Client: A proline sits amid greasy and acidic side chains on my target, a bacterial carrier domain-containing protein. How does my antibody Fv meet it?

The target: MRILEELEKVLLAEIAVGLGKTSLEPDEDLLEQGIIDSLGLMKLIAFMEKTFDIKIIDEEIIPENFQCLNSMVKLVEQQMQNQAV

The starting Fv: VH: EVQLQESGPSLVKPSQTLSLTCSVTGDSVTRGVWSWIRKFPGNKLEYMGYIFLGRIKRYHPSLKSRISITRDTSKNQYYLQLNSVTTEDTATYYCARGEGRYWGQGTSVTVSS VL: DIVLTQSPATLSVTPGDSVSLSCRASQSIENRLHWYQQKSHESPRLLIKYASTLESGIPSRFSGSGSGTDFTLSINSVETEDFGMYFCQQSKRFPYTFGGGTKLEIK

Modelled complex:
């Protein structure tokens, strides 16, 4: 499963609707653009938890983890590695 | 275009609480990262803390017992509260968008008897 | 805390000179290093984000390079409006920290 591709898809389809983008650069700063609000973040976390079978706890909801696609990929990879289910 | 403006007292007595307001236009305080940063005499900058997405807060460890950052969504403002101030809290206080593009003009606060 | 060490503390130059300012991190911060200019009685102004990305509206004579622990801000052909303080700031790990600054002044 390509984590980057899945995260890009949900961001373009559900969170950044109306931006007219067909792709996102992996290091593009999504928080600076003001794209993600609290509702968008909740959708993104729910997607991550369901799609990758992980839990995102409140302590992990920090700007460093949601700054860009690559940061989100690292977060998901860490949780998949750290969580035996 | 995002704009930030600090307001509050310029003089606070030791042991009192410093309360500052940042008024924001051009974006919602419920989006992104909204910060408080201060500049001490001698040009030392300190990142005091932030409110992320209007809900998640991080505070500099040296301040965490005395600091509070809150917001009022209906006024589109966010706030700094710093308890039990001393003369070492004398600084220029800035509100800023955490990505660093937008800053308030700064407000000078002196802590003195 | 990640310590950022800026050098030199002061650069005295003539308009038209090209200069480089150094920022070194106590541990790797990848590309999470940002450069600010602050003139007297003004707020900091973002120049460079993520080590090398020029902020919109900043003149192209400014550039940034480096990654990991070693970073450089370069100013090609300094202009009179460029004199002031320059700070680096890391956003890799909270608490975010600033360097001590470099003062760029007229010779």
């Amino acid at each position: 499963m390509r984590i980057l591709e899945e995260l890009e898809k949900v961001l373009l389809a559900e969170i950044a609707v109306g931006l007219g983008k067909t792709s996102l650069e992996p290091d593009e700063d999504l928080l600076e653009q003001g794209i993600i609000d609290s509702l968008g973040l909740m959708k993104l976390i729910a997607f991550m938890e369901k799609t990758f079978d992980i839990k995102i706890i409140d302590e992990e909801i920090i700007p460093e983890n949601f700054q860009c696609l690559n940061s989100m990929v690292k977060l998901v990879e860490q949780q998949m590695q750290n969580q035996a289910v | 275009e995002v704009q930030l403006q600090e307001s509050g007292p310029s003089l606070v007595k030791p042991s009192q609480t410093l309360s500052l307001t940042c008024s924001v236009t051009g974006d919602s305080v419920t989006r992104g990262v909204w910060s408080w940063i201060r500049k001490f005499p001698g040009n030392k900058l300190e990142y005091m803390g932030y409110i992320f997405l209007g809900r998640i807060k991080r505070y500099h460890p040296s301040l965490k017992s005395r600091i509070s950052i809150t917001r009022d969504t209906s006024k589109n403002q966010y706030y700094l509260q710093l308890n039990s101030v001393t003369t070492e809290d004398t600084a220029t206080y800035y509100c800023a968008r955490g990505e660093g593009r937008y800053w308030g003009q700064g407000t000078s606060v002196t802590v003195s008897s | 805390d990640i310590v950022l060490t800026q050098s030199p503390a002061t650069l005295s130059v003539t308009p038209g000179d090209s200069v480089s300012l150094s920022c070194r991190a106590s541990q790797s911060i990848e590309n999470r290093l940002h450069w600010y200019q602050q003139k007297s009685h003004e707020s900091p102004r973002l120049l460079i984000k993520y080590a090398s990305t020029l902020e919109s509206g900043i003149p192209s004579r400014f550039s940034g390079s480096g990654s990991g622990t070693d970073f450089t801000l370069s100013i090609n052909s300094v202009e009179t409006e460029d004199f002031g303080m320059y700070f680096c700031q890391q956003s890799k790990r909270f608490p975010y920290t600033f360097g001590g600054g470099t003062k760029l002044e007229i010779k």

Consultant: All structures and binding effects here are computed predictions, not laboratory measurements. H: and L: mark the heavy and light chains, each numbered sequentially; target residues have no prefix. That proline, Pro63, lies against H:Val33, H:Tyr50 and H:Phe52. H:Leu53 rests on Asp37, Ser38 and Leu41, while L:Tyr96 hydrogen-bonds to Glu64 and L:Glu30 pairs with Lys74.

Client: What does the first step, H:T30D in CDR-H1, do?

Consultant: Computed binding hardly moves. Threonine and aspartate both merely graze Asp37 and Ser38, so the starting design remains the current lead.

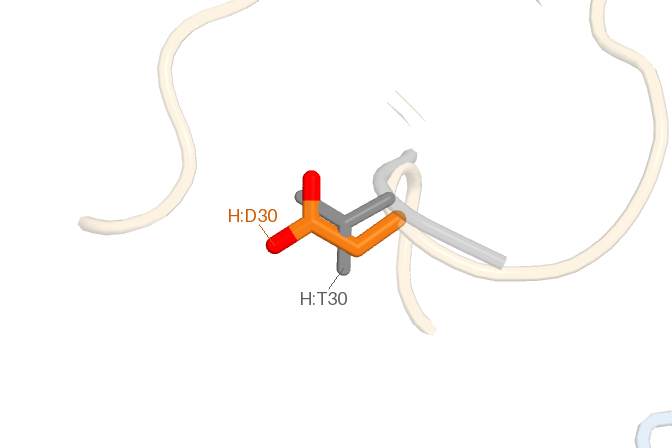
H:T30D, with the old side chain gray and the new orange; target residues, blue in other close-ups, are too distant to appear. Here and below, any dashes link polar atoms that lie close in one sampled model; a bond that most other predictions lack is treated as absent in the text.

Client: And H:R55E in CDR-H2?

Consultant: That is a predicted loss. Arginine lightly touches Ser38 and Met42, whereas the glutamate variant cannot be placed reliably. Added negative charge may suit this acidic site poorly.

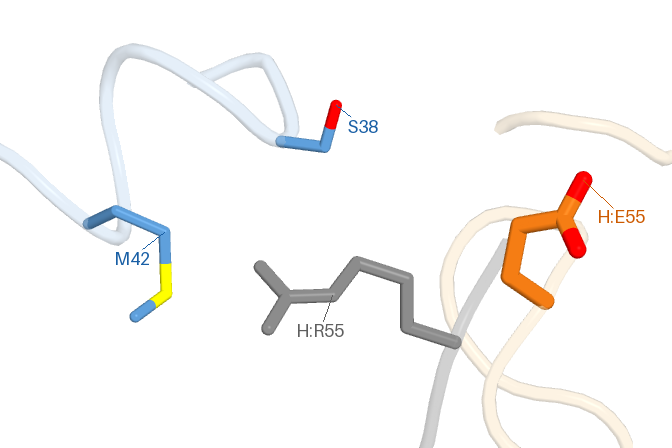
H:R55E beside Ser38 and Met42.

Client: How about L:Y50I in CDR-L2?

Consultant: Predicted affinity is about the same. Tyrosine only brushes Asp29 and Gln67 in this design, so little seems forfeited when isoleucine makes no lasting contact. Tyrosine stays.

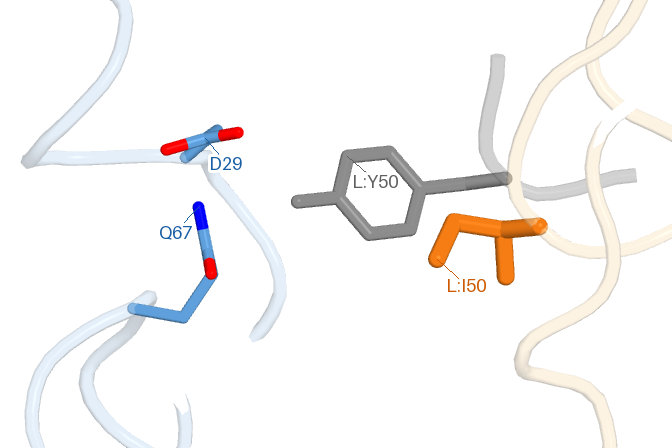
L:Y50I with Asp29 and Gln67.

Client: What comes of H:I56P in CDR-H2?

Consultant: Computed binding holds level, and the swap is not kept. Isoleucine lies against Ile61, while proline just reaches Asp58. New hydrogen bonds, from H:Arg31 to the Gly34 backbone and from the H:Leu53 backbone to Ser38, may offset the lost packing.

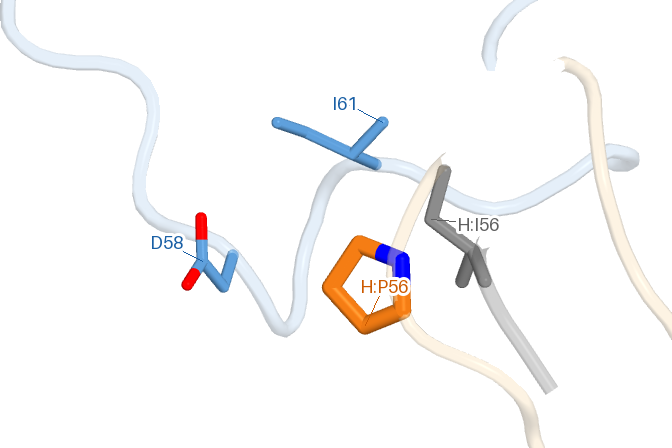
H:I56P near Asp58 and Ile61.

Client: And proline in CDR-H1, H:T30P?

Consultant: It is predicted to destabilize the complex greatly. Threonine's faint contacts with Asp37 and Ser38 don't explain that, and the variant has no dependable pose. Since aspartate is tolerated here, proline may distort the loop's backbone.

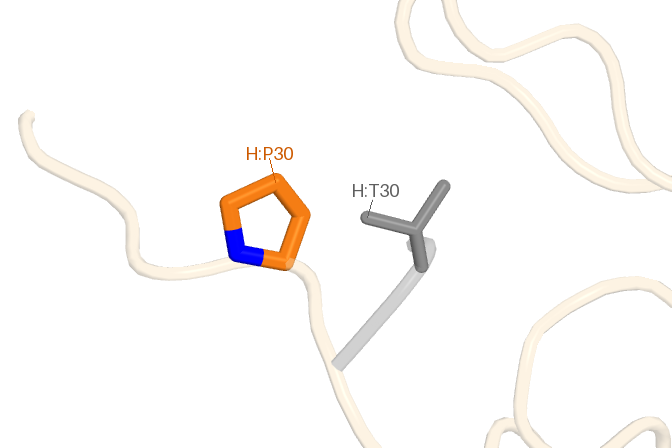
H:T30P laid onto the earlier design's pose, with no target residue near enough to draw.

Client: What about H:E99Q/L:S91D, in CDR-H3 and CDR-L3?

Consultant: A large predicted gain makes this the current lead. H:Glu99 sits near the like-charged Asp29, whereas neutral glutamine hydrogen-bonds to Gln67. Elsewhere, H:Arg101 gains a salt bridge to Asp29, and hydrogen bonds join H:Tyr102 to Glu32 and H:Arg55 to Ser38. L:Asp91, like the serine, only skims Glu64. Relief of repulsion is plausible, but neither swap is tested alone.

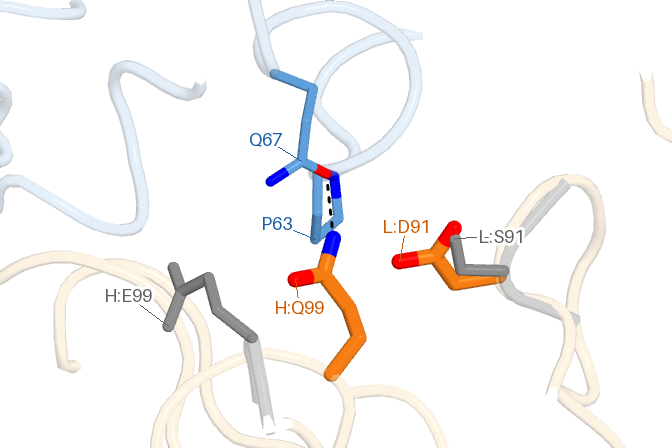
H:E99Q/L:S91D with Pro63 and Gln67, the old binder laid onto the new pose.

Client: From there, how does H:F52L in CDR-H2 fare?

Consultant: Computed binding goes down sharply. Phenylalanine spans Leu31, Ile62 and Pro63; leucine reaches only Pro63. Although H:Leu53 picks up Leu31 and Ile36, H:Tyr102 lets go of Glu32. This hydrophobic patch seems to need the broad ring.

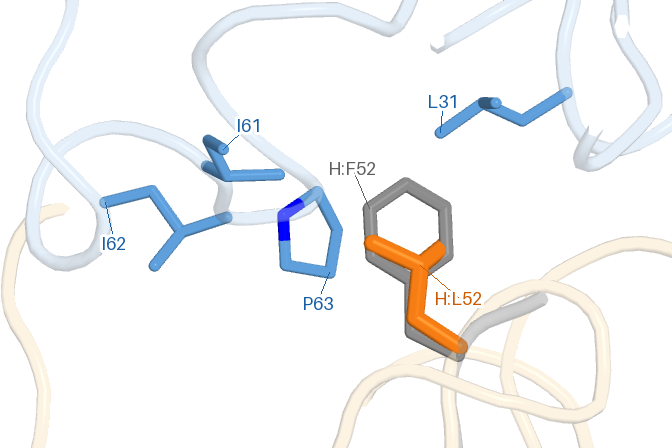
H:F52L among Leu31, Ile61, Ile62 and Pro63.

Client: And L:F94L in CDR-L3?

Consultant: This swap is expected to enhance affinity, and it joins the current lead. Either side chain scarcely meets Glu64, so the benefit may be indirect: H:Arg58 gains a hydrogen bond to the Asp58 backbone, and L:Arg32 settles against Glu64.

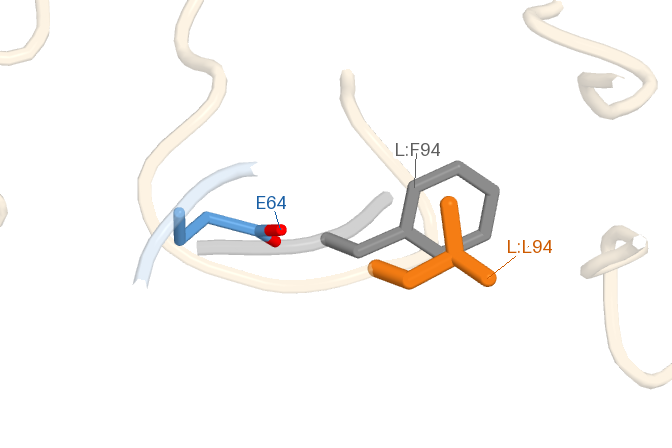
L:F94L next to Glu64.

Client: What does L:Y50F do in CDR-L2?

Consultant: It is predicted to diminish binding. In the current lead, L:Tyr50 hydrogen-bonds to Asp29; phenylalanine lacks the hydroxyl and only grazes Asp29 and Gln67. The starting design has no such bond, which may be why isoleucine is tolerated there.

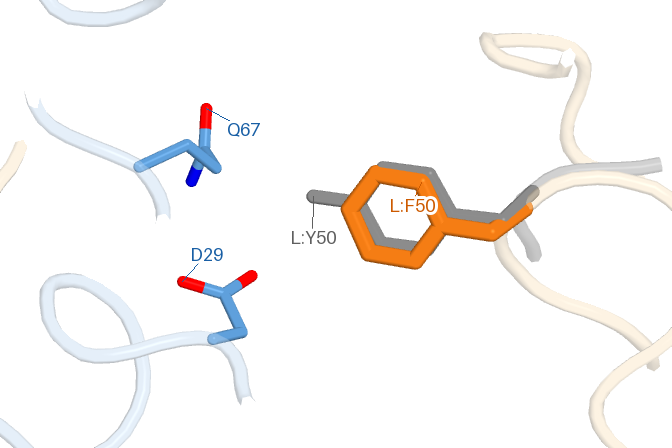
L:Y50F with Asp29 and Gln67.

Client: Suppose both second CDRs change, with H:Y50R/L:Y50L?

Consultant: The result is a large predicted loss. H:Arg50 trades tyrosine's packing against Pro63 for glancing contacts, and L:Leu50 cannot bond to Asp29. H:Arg97 gains a salt bridge to Glu32, but the links from H:Gln99 to Gln67 and H:Arg101 to Asp29 disappear. Either swap, or both, could be responsible.

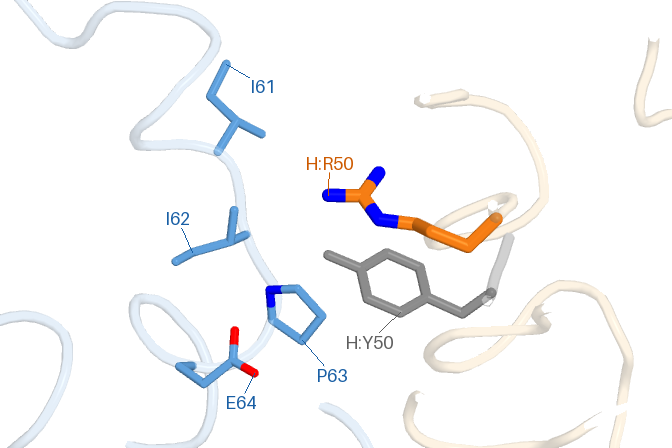
H:Y50R near Ile61, Ile62, Pro63 and Glu64.

Client: And H:Y50F by itself?

Consultant: It is expected to reduce affinity greatly. Both rings lie against Pro63, so that contact doesn't explain it. Polar contacts reshuffle: new salt bridges form, but H:Arg55 loses its bond to Ser38, and H:Tyr102 and L:Lys49 lose theirs to Glu32. The hydroxyl may help maintain the overall arrangement.

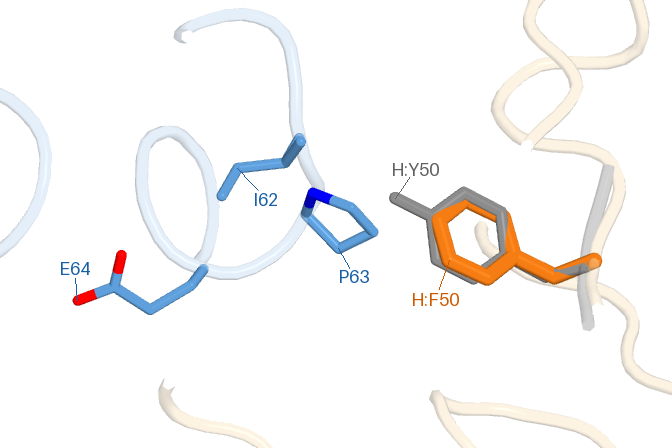
H:Y50F beside Ile62, Pro63 and Glu64.

Client: What happens with H:I56P/H:R101S, in CDR-H2 and CDR-H3?

Consultant: Computed binding goes down steeply. Proline presses against Asp58, where isoleucine now only brushes Leu41 and Ile61. Serine, however, hardly reaches Glu32, giving up arginine's salt bridges to Asp29 and Glu32. I suspect those bridges matter, though proline's earlier neutral result comes from a different background.

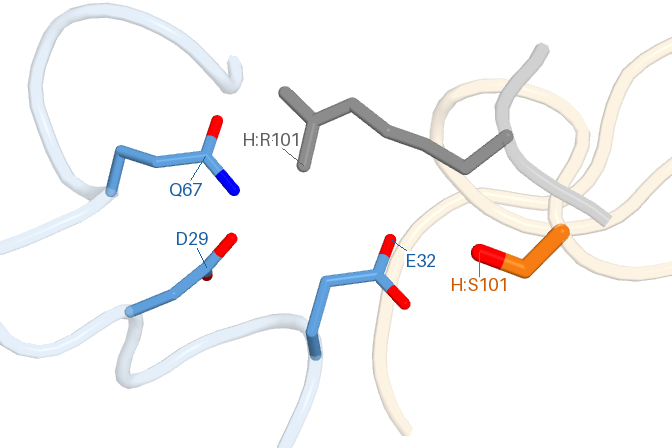
H:R101S with Asp29, Glu32 and Gln67.

Client: How about H:Y102W in CDR-H3?

Consultant: No real change is predicted. Tryptophan keeps the packing against Glu32 without tyrosine's hydrogen bond, suggesting an aromatic face is enough. The current lead keeps tyrosine.

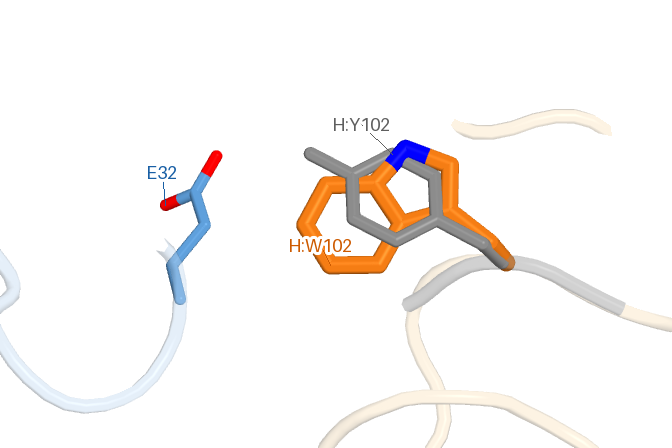
H:Y102W beside Glu32.

Client: And the step H:R101N/L:R32E, in CDR-H3 and CDR-L1?

Consultant: The pair is predicted to destabilize the complex severely. Beforehand, H:Arg101 bridges to Asp29 and Glu32, while L:Arg32 lies along Glu64 and hydrogen-bonds to Gln67. The variant has no trustworthy pose, but removing positive charges and adding a negative one probably works against this acidic surface.

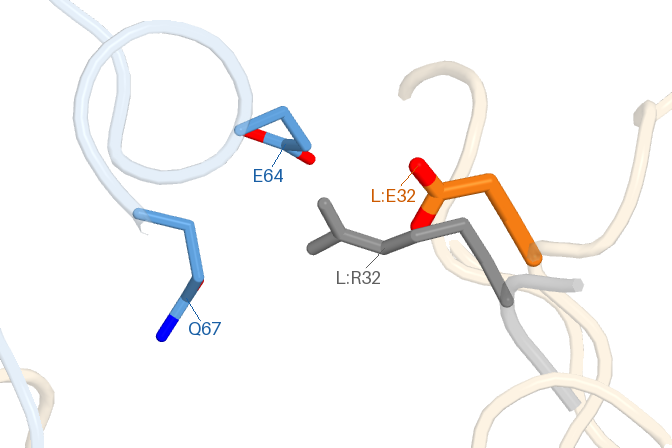
L:R32E near Glu64 and Gln67.

Client: What does H:G98S in CDR-H3 bring?

Consultant: It is predicted to boost binding and enters the current lead. Glycine makes no consistent contact and serine only skims Glu32, so contacts explain little. Serine may restrain a flexible loop.

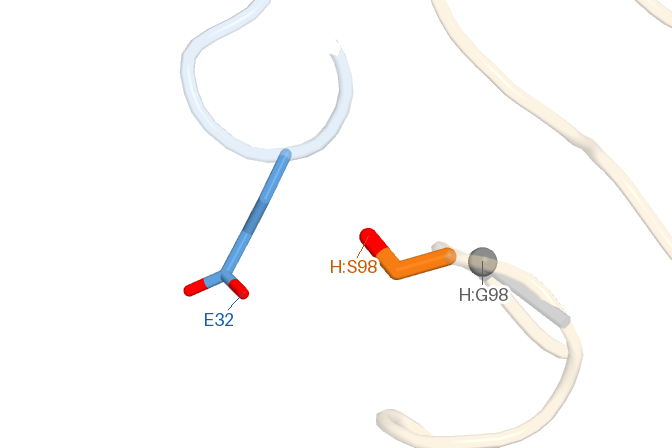
H:G98S next to Glu32.

Client: And H:S98R/H:R101H in the same loop?

Consultant: That gives a large predicted loss. H:Arg98 grazes Pro63, Glu64 and Gln67 instead of Glu32, and H:His101 keeps neither of arginine's salt bridges. H:Arg31 and H:Gln99 also lose packing. A nearby arginine apparently cannot stand in for H:Arg101, though the swaps' effects are not separable.

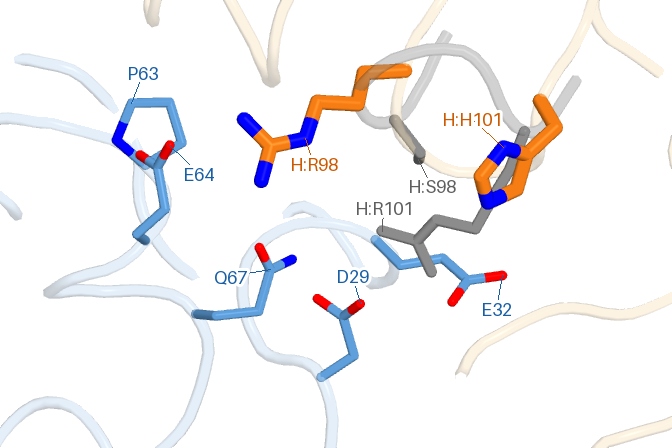
H:S98R/H:R101H with Asp29, Glu32, Pro63, Glu64 and Gln67.

Client: Which design comes out best overall?

Consultant: The one carrying H:G98S/H:E99Q/L:S91D/L:F94L, a large predicted gain over the start, with a confidently modelled interface.

Its sequence: VH: EVQLQESGPSLVKPSQTLSLTCSVTGDSVTRGVWSWIRKFPGNKLEYMGYIFLGRIKRYHPSLKSRISITRDTSKNQYYLQLNSVTTEDTATYYCARSQGRYWGQGTSVTVSS VL: DIVLTQSPATLSVTPGDSVSLSCRASQSIENRLHWYQQKSHESPRLLIKYASTLESGIPSRFSGSGSGTDFTLSINSVETEDFGMYFCQQDKRLPYTFGGGTKLEIK

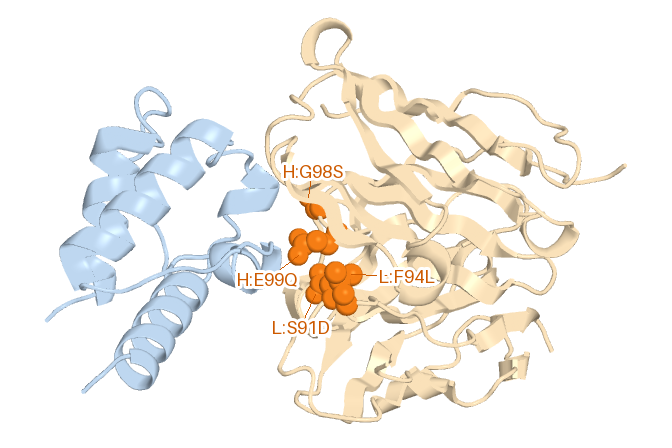
The final complex, with the target pale blue, the binder pale orange and side chains that differ from the start as orange spheres.

Client: So what does this target want from a binder?

Consultant: The predictions favor an aromatic core around Pro63: H:Phe52 reaching across to Leu31 and Ile62, and H:Tyr50 with its hydroxyl intact. H:Val33 and H:Leu53 add hydrophobic packing, though neither is varied.

Around that core, they favor positive charges and hydrogen-bond donors: H:Arg101 for Asp29 and Glu32, L:Arg32 for Glu64 and Gln67, H:Gln99 for Gln67, H:Arg55 for Ser38 and L:Tyr50 for Asp29. The evidence for the first three comes only from paired swaps. H:Ser98 and L:Leu94 help despite little direct contact, and H:Tyr102 can give way to tryptophan.

They disfavor shrinking the core's rings, dropping the hydroxyl from H:Tyr50 or L:Tyr50, putting proline in place of H:Thr30, and trading interface arginines for neutral or acidic side chains.